# Substitutions in a nanobody against ribosomal protein uS15

A methionine on a helix rich in arginine and lysine sat at the centre of this site, offering a hydrophobic foothold amid positive charge. The target was small ribosomal subunit protein uS15 from Pseudothermotoga lettingae, and the binder was a nanobody.

Target sequence: MNQEEKKKIIEQFRINEKDTGSAEVQVAILTARIRHLTEHLKAHPKDFHSRRGLMKMVGRRRKLLRYLRKSNPESYKSLIEKLNLRG

Starting nanobody: QVQLQESGGGLVQPGGSLRLSCAASGFISDEVMGSWVRQAPGEGREWVSDIILEVGFTFYADSVKGRFTIARDNVKNTLYLLMDSLKSDDTAVYYCARITLDDDDDSDDLVYHWGQGTQVTVSS

Computed backbone of the complex, before any changes:
């Protein structure tokens, strides 16, 4: 994912104009990275380093979503719908 | 302290089928990936298959693609390897691994839990 894609995601999901690192933004960035890396791994299933990286990103996103569900359930619901996540 | 135990191995004729199970002794929280590897006598361990739970994608070694299926039953919290069209080359001890998140919320580290292995023997 390049910096322009990252910037667009930040602008789309920021909770205010100063937000560059909220749980919502981090989840959105991770989701884009996870989707990109998943497509890479379909073509390169023996790339074990990238598979480990994918696992770490999935784990981090799950922890952030768990936090967000407890701390702001309405934002969590909106984010899940926007990103088309199954939970 | 989670301990994993594989089951479902045994002696089978070529072309036969087996279902391996990987059960846990306790609750596994924050699991992110399940994996199967195998080790034939005198050989190193060979990766067989992975399932990444959050995204639901599965990956297979070329030697088993189209014949083996990895699956996880969320209700039983059990990892499976469904093996069809077995060949003598599939004879090995099969080990499961289940990978969880570190319980430190600020850590990206992974914890690997390994099973004890189950023998699969395909008679020729």
């Amino acid at each position: 994912m390049n910096q322009e894609e990252k910037k667009k995601i930040i602008e789309q999901f920021r909770i205010n104009e100063k937000d560059t690192g909220s749980a919502e933004v981090q989840v959105a960035i991770l989701t884009a990275r996870i989707r990109h890396l998943t497509e890479h791994l379909k073509a390169h299933p023996k790339d074990f380093h990238s598979r480990r990286g994918l696992m770490k990103m999935v784990g981090r996103r799950r922890k952030l979503l768990r936090y967000l569900r407890k701390s702001n359930p309405e934002s969590y619901k909106s984010l899940i719908e926007k990103l088309n996540l199954r939970g | 302290q989670v301990q994993l135990q594989e089951s479902g191995g045994g002696l089978v004729q070529p072309g036969g089928s087996l279902r391996l199970s990987c059960a846990a002794s306790g609750f596994i929280s924050d699991e992110v990936m399940g994996s199967w590897v195998r080790q034939a006598p005198g050989e190193g361990r060979e990766w067989v298959s992975d399932i990444i739970l959050e995204v639901g994608f599965t990956f297979y070694a070329d030697s088993v693609k189209g014949r083996f299926t990895i699956a996880r039953d969320n209700v039983k919290n059990t990892l499976y390897l469904l093996m069809d069209s077995l060949k003598s080359d599939d004879t090995a001890v099969y080990y499961c691994a289940r990978i969880t998140l570190d319980d430190d919320d600020d850590s990206d580290d992974l914890v690997y839990h390994w099973g004890q292995g189950t023998q699969v023997t395909v008679s020729s």

Positions are numbered sequentially along each chain, not by an antibody scheme. The structures and the direction of every binding change came from computation, and none was checked by experiment.

At the start, binder V32, M33, I99 and L110 surrounded target M55. CDR2 lay against target T38, L41, L54 and V58, while acidic binder residues paired with nearby arginines. Each step was built on, and compared with, the best design so far, called the reference.

## Step 1: F to H at position 59, I to Y at position 99

The H59/Y99 variant was predicted to lose affinity. Binder F59 in CDR2 had rested on target L41 and P45, and I99 in CDR3 on target M55. The variant could not be placed reliably, so its contacts offered no explanation, and neither substitution could be blamed alone.

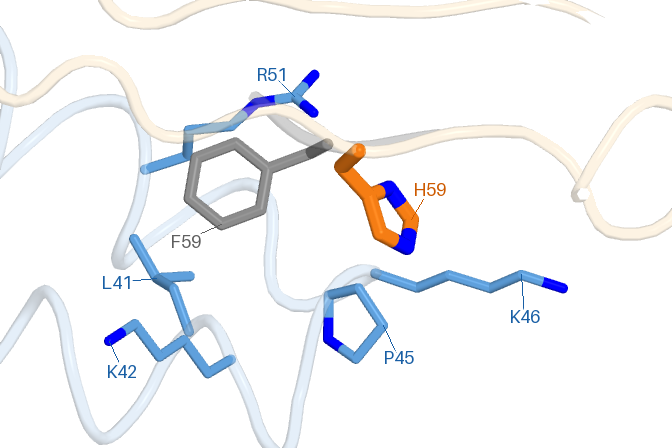
F to H at position 59 near target L41 and P45, with the old side chain gray, the new one orange and target residues blue. Throughout, dashed lines are the polar contacts of just the one model drawn; the text follows the consensus of the predictions, so the two can differ.

## Step 2: F to Y at position 57, I to V at position 99

Y57 with V99 was expected to improve binding. Binder position 57 in CDR2 gained a hydroxyl, keeping target K42 but losing T38, while the smaller V99 still reached target M55. These contacts did not explain the gain. Both substitutions entered the reference.

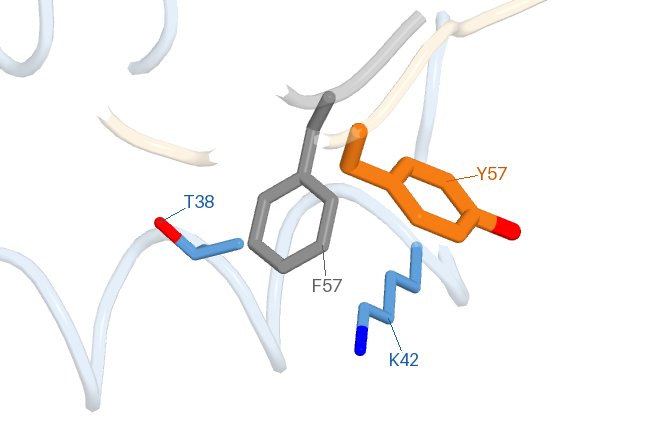
F to Y at position 57, beside target T38 and K42.

## Step 3: V to I at position 32, D to G at position 105

The I32/G105 variant was modelled as roughly equivalent to the reference. In CDR1, the longer I32 reached target V58 as well as M55. In CDR3, G105 made a backbone hydrogen bond to target K63, which D105 had only grazed. The added contacts brought no clear benefit, and the pair was dropped.

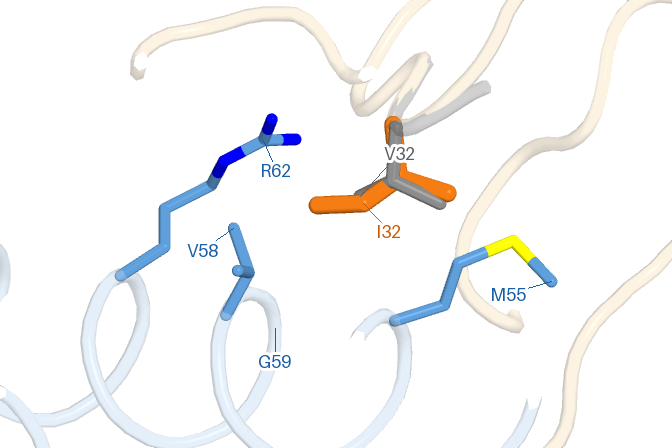
V to I at position 32, near target M55 and V58.

## Step 4: L to P at position 53, E to D at position 54

The P53/D54 variant was predicted to gain affinity and became the reference. Neither residue at binder position 53 touched the target consistently. D54, like the glutamate, lay against target V58 and formed a salt bridge with R62. Proline and a shorter acid may have made CDR2 less flexible, but their contributions were not separated.

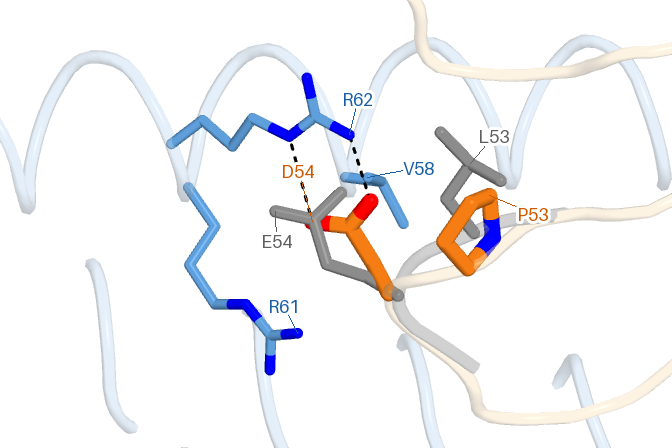
L to P at position 53 and E to D at position 54, with target V58, R61 and R62.

## Step 5: L to D at position 110

D110 was expected to impair binding severely and was rejected. The CDR3 leucine had covered target M55 and K56. Aspartate kept M55 and formed a salt bridge with target R52, but left K56, and several contacts elsewhere disappeared. The new charge pair apparently could not replace hydrophobic cover beside the methionine.

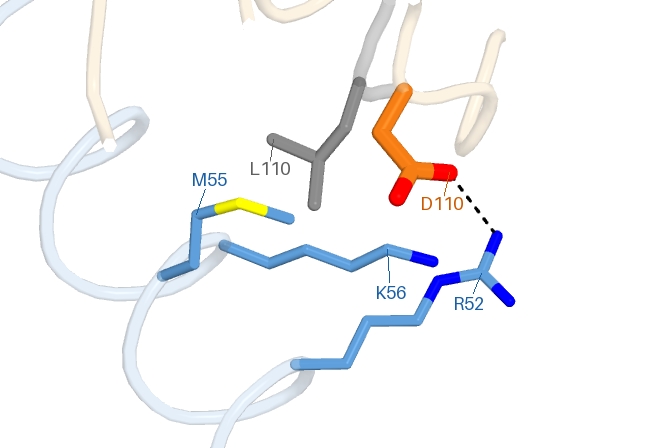
L to D at position 110, among target R52, M55 and K56.

## Step 6: Y to L at position 57

Set against the reference, the L57 variant was computed to bind about equally well. Leucine touched target T38, L41 and K42, where tyrosine had touched only K42, and other contacts came and went. An aromatic ring seemed dispensable here, but the reference kept Y57.

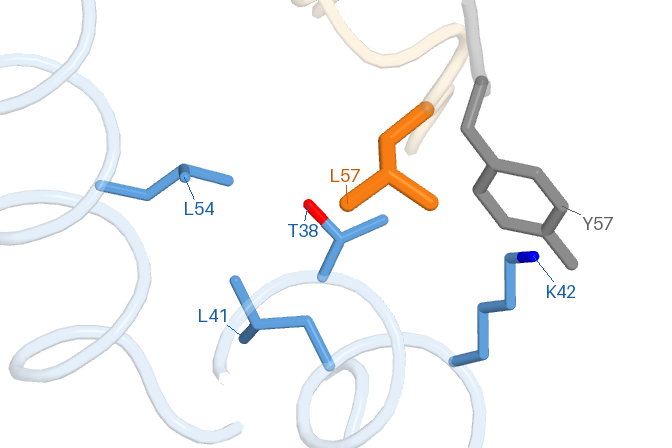
Y to L at position 57, beside target T38, L41 and K42.

## Step 7: L to N at positions 101 and 110

The double asparagine variant was predicted to lose affinity. Binder N101 kept target G59 but lost K63, while N110 kept target M55 but lost K56. Leucine probably suited the hydrocarbon stems of those lysines better than a polar amide did. Both leucines stayed.

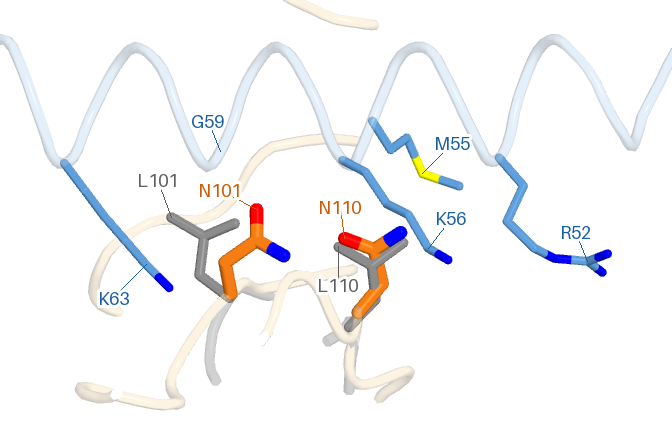
L to N at positions 101 and 110, along target M55, K56, G59 and K63.

## Step 8: F to R at position 59

R59 was expected to impair binding and was not kept. Phenylalanine had leaned on target L41; arginine hydrogen-bonded to that residue's backbone and lay against K42 and P45. Binder Y57 meanwhile shifted from target K42 to L41. A long cation may have crowded its neighbour and been unwelcome on this basic surface.

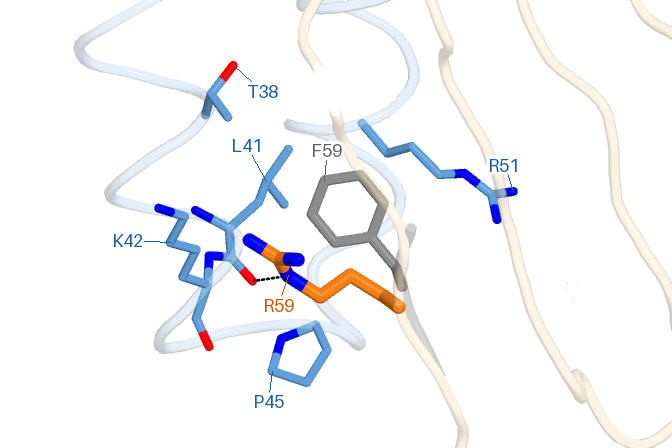
F to R at position 59, near target L41, K42 and P45.

## Step 9: D to W at position 30, I to E at position 52

The W30/E52 variant was modelled as a far weaker binder than the reference and was discarded. Binder position 30 traded its salt bridge with target R66 for contacts with L65, I80, L85 and R86, and the nanobody shifted. Binder position 52 moved from target L54 to T38. Either the lost charge pair or an acid replacing a hydrophobic contact could have been responsible.

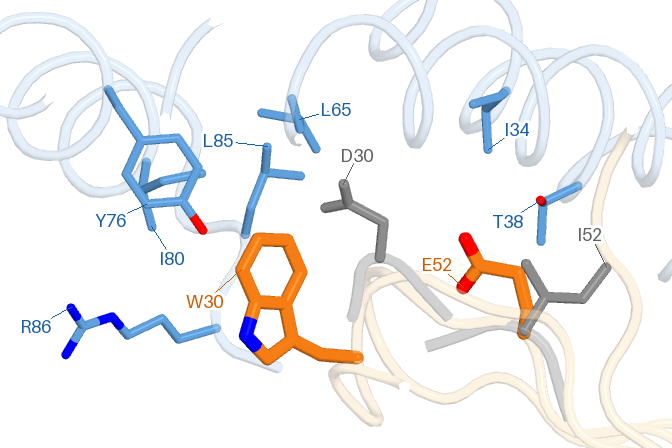
D to W at position 30 and I to E at position 52, with the old binder overlaid on the new pose, near target T38, L65, I80, L85 and R86.

## Step 10: D to G at position 54, Y to M at position 112

The G54/M112 variant was predicted to lose a great deal of affinity and was set aside. Binder D54 had engaged target V58 and R62, whereas Y112 in CDR3 only brushed target R52 and M55. That made the missing acid the likelier cause, but no trustworthy complex emerged to support the idea.

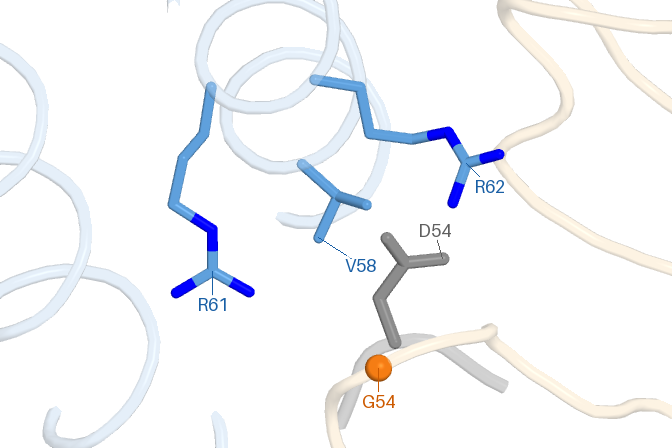
D to G at position 54, with target V58, R61 and R62.

## Step 11: F to I at position 59, D to S at position 108

I59 with S108 was expected to weaken binding, and neither was kept. Isoleucine touched target P45 instead of L41, and binder Y57 again lost target K42. In CDR3, serine scarcely reached target K56, where aspartate had rested. Either substitution could have carried the cost.

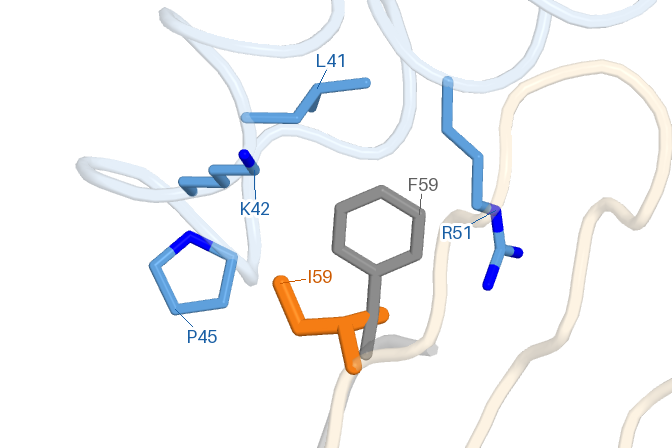
F to I at position 59, near target L41, K42 and P45.

## Step 12: V to A at position 55

The A55 variant was computed to be a weaker binder than the reference. This CDR2 valine had spanned target T38 and L54, but alanine reached only L54, and binder Y57 slid from target K42 to T38. Valine's branches probably filled useful space, and it stayed.

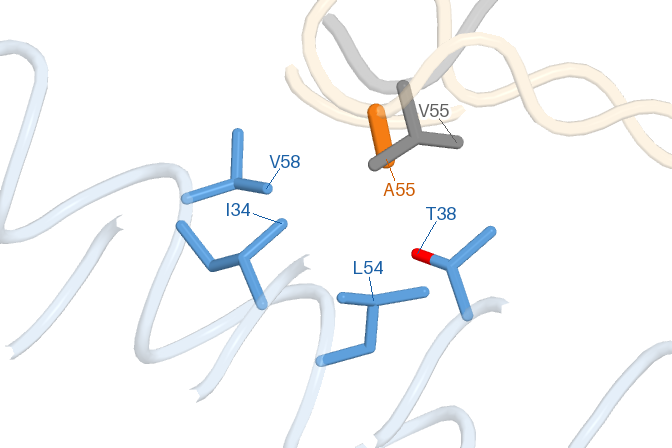
V to A at position 55, near target T38 and L54.

## Step 13: F to A at position 59

The A59 variant was predicted to gain affinity and became the reference. Alanine gave up target L41 and hardly reached P45. Binder Y57, however, now lay across target T38, L41 and K42 and hydrogen-bonded to the L41 backbone. Removing bulk apparently let the tyrosine reach L41 without releasing K42, which neither arginine nor isoleucine had allowed.

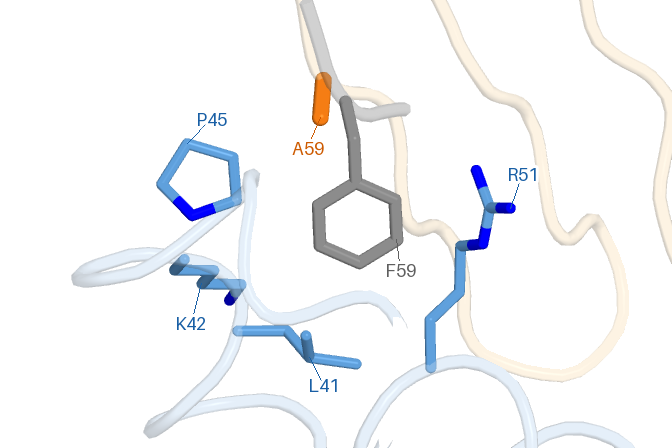
F to A at position 59, near target L41, K42 and P45.

## Step 14: D to R at position 30, A to M at position 59

R30 with M59 was expected to impair binding and was rejected. Arginine removed the salt bridge to target R66 and put positive charge near K63. Methionine reached target K42 and P45, while binder Y57 lost its hydrogen bond and target T38. Repulsion and renewed crowding were both plausible causes.

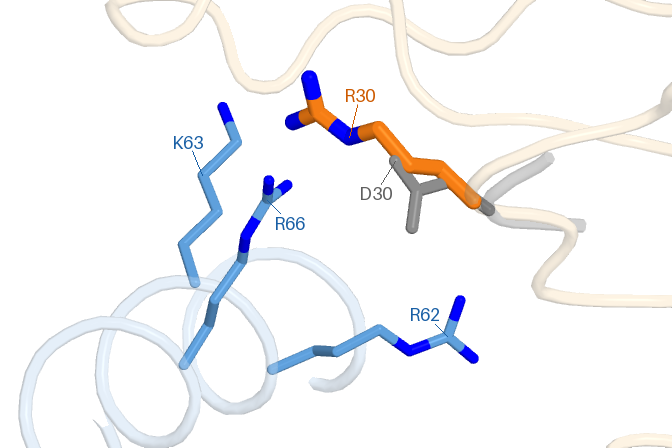
D to R at position 30, near target R62, K63 and R66.

## Step 15: Y to E at position 57, D to Q at position 105

The E57/Q105 variant was modelled as much weaker than the reference and was dropped. Glutamate formed a salt bridge with target K42 but lost both the packing and the hydrogen bond at L41. Binder position 105 only skimmed target K63 before and after, so suspicion fell on position 57, although this substitution was not tested alone.

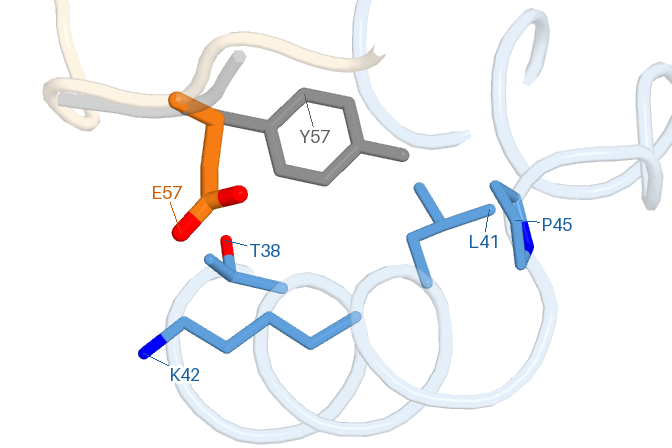
Y to E at position 57, beside target T38, L41 and K42.

## Step 16: L to M at position 101, D to Q at position 108

The M101/Q108 variant was predicted to keep about the affinity of the reference, which stayed in place. Methionine held target G59 and exchanged K63 for K56, while glutamine had only glancing contact with target K56 and R60. Binder D104 and S107 lost their backbone hydrogen bonds to target K63 without an evident net cost.

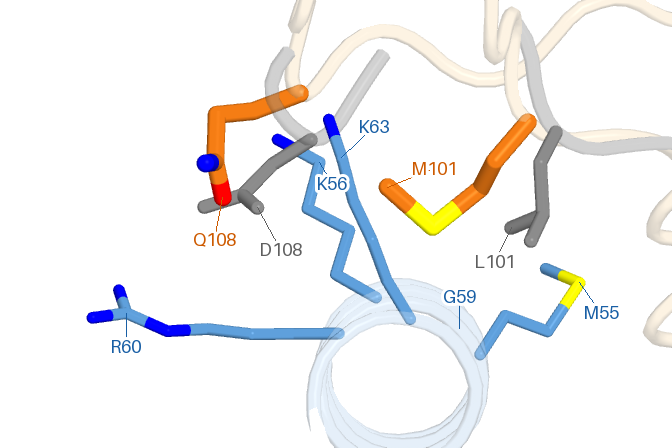
L to M at position 101 and D to Q at position 108, along target K56, G59, R60 and K63.

## The final design and what the target wanted

The best design came from step 13. It carried P53, D54, Y57, A59 and V99, had a confidently modelled interface, and was predicted to bind far better than the start.

Final nanobody: QVQLQESGGGLVQPGGSLRLSCAASGFISDEVMGSWVRQAPGEGREWVSDIIPDVGYTAYADSVKGRFTIARDNVKNTLYLLMDSLKSDDTAVYYCARVTLDDDDDSDDLVYHWGQGTQVTVSS

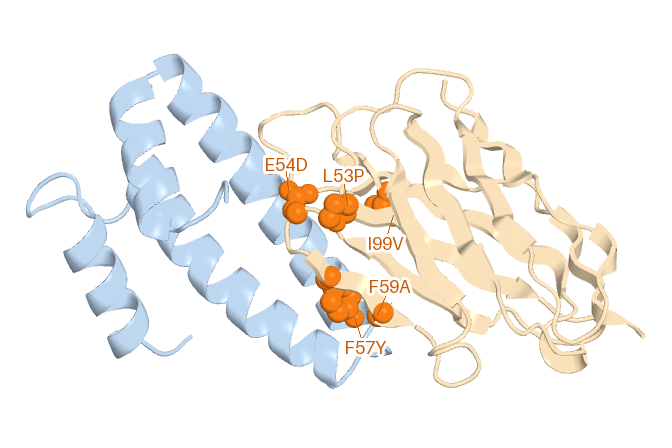
The final complex, with the target pale blue, the binder pale orange and side chains that differ from the start as orange spheres.

The predictions favored hydrophobic cover around target M55, supplied by binder V32, M33, V99 and L110, with leucine or methionine at position 101 over target G59. In CDR2 they favored I52 and V55 near target L54 and T38, and tyrosine at position 57 with a small neighbour at 59. Binder D30, D50 and D54 paired with target R66, R51 and R62, respectively, although D50 was never varied.

The predictions argued against removing the acids at positions 30 and 54, adding arginine at 30 or 59, or restoring bulk at 59, though much of that evidence came from paired substitutions. Nor did this basic target welcome acids everywhere: every variant with one at position 52, 57 or 110 fared far worse, even when it made a new salt bridge. The favored binder kept its acids opposite the target's arginines and left those packing positions uncharged.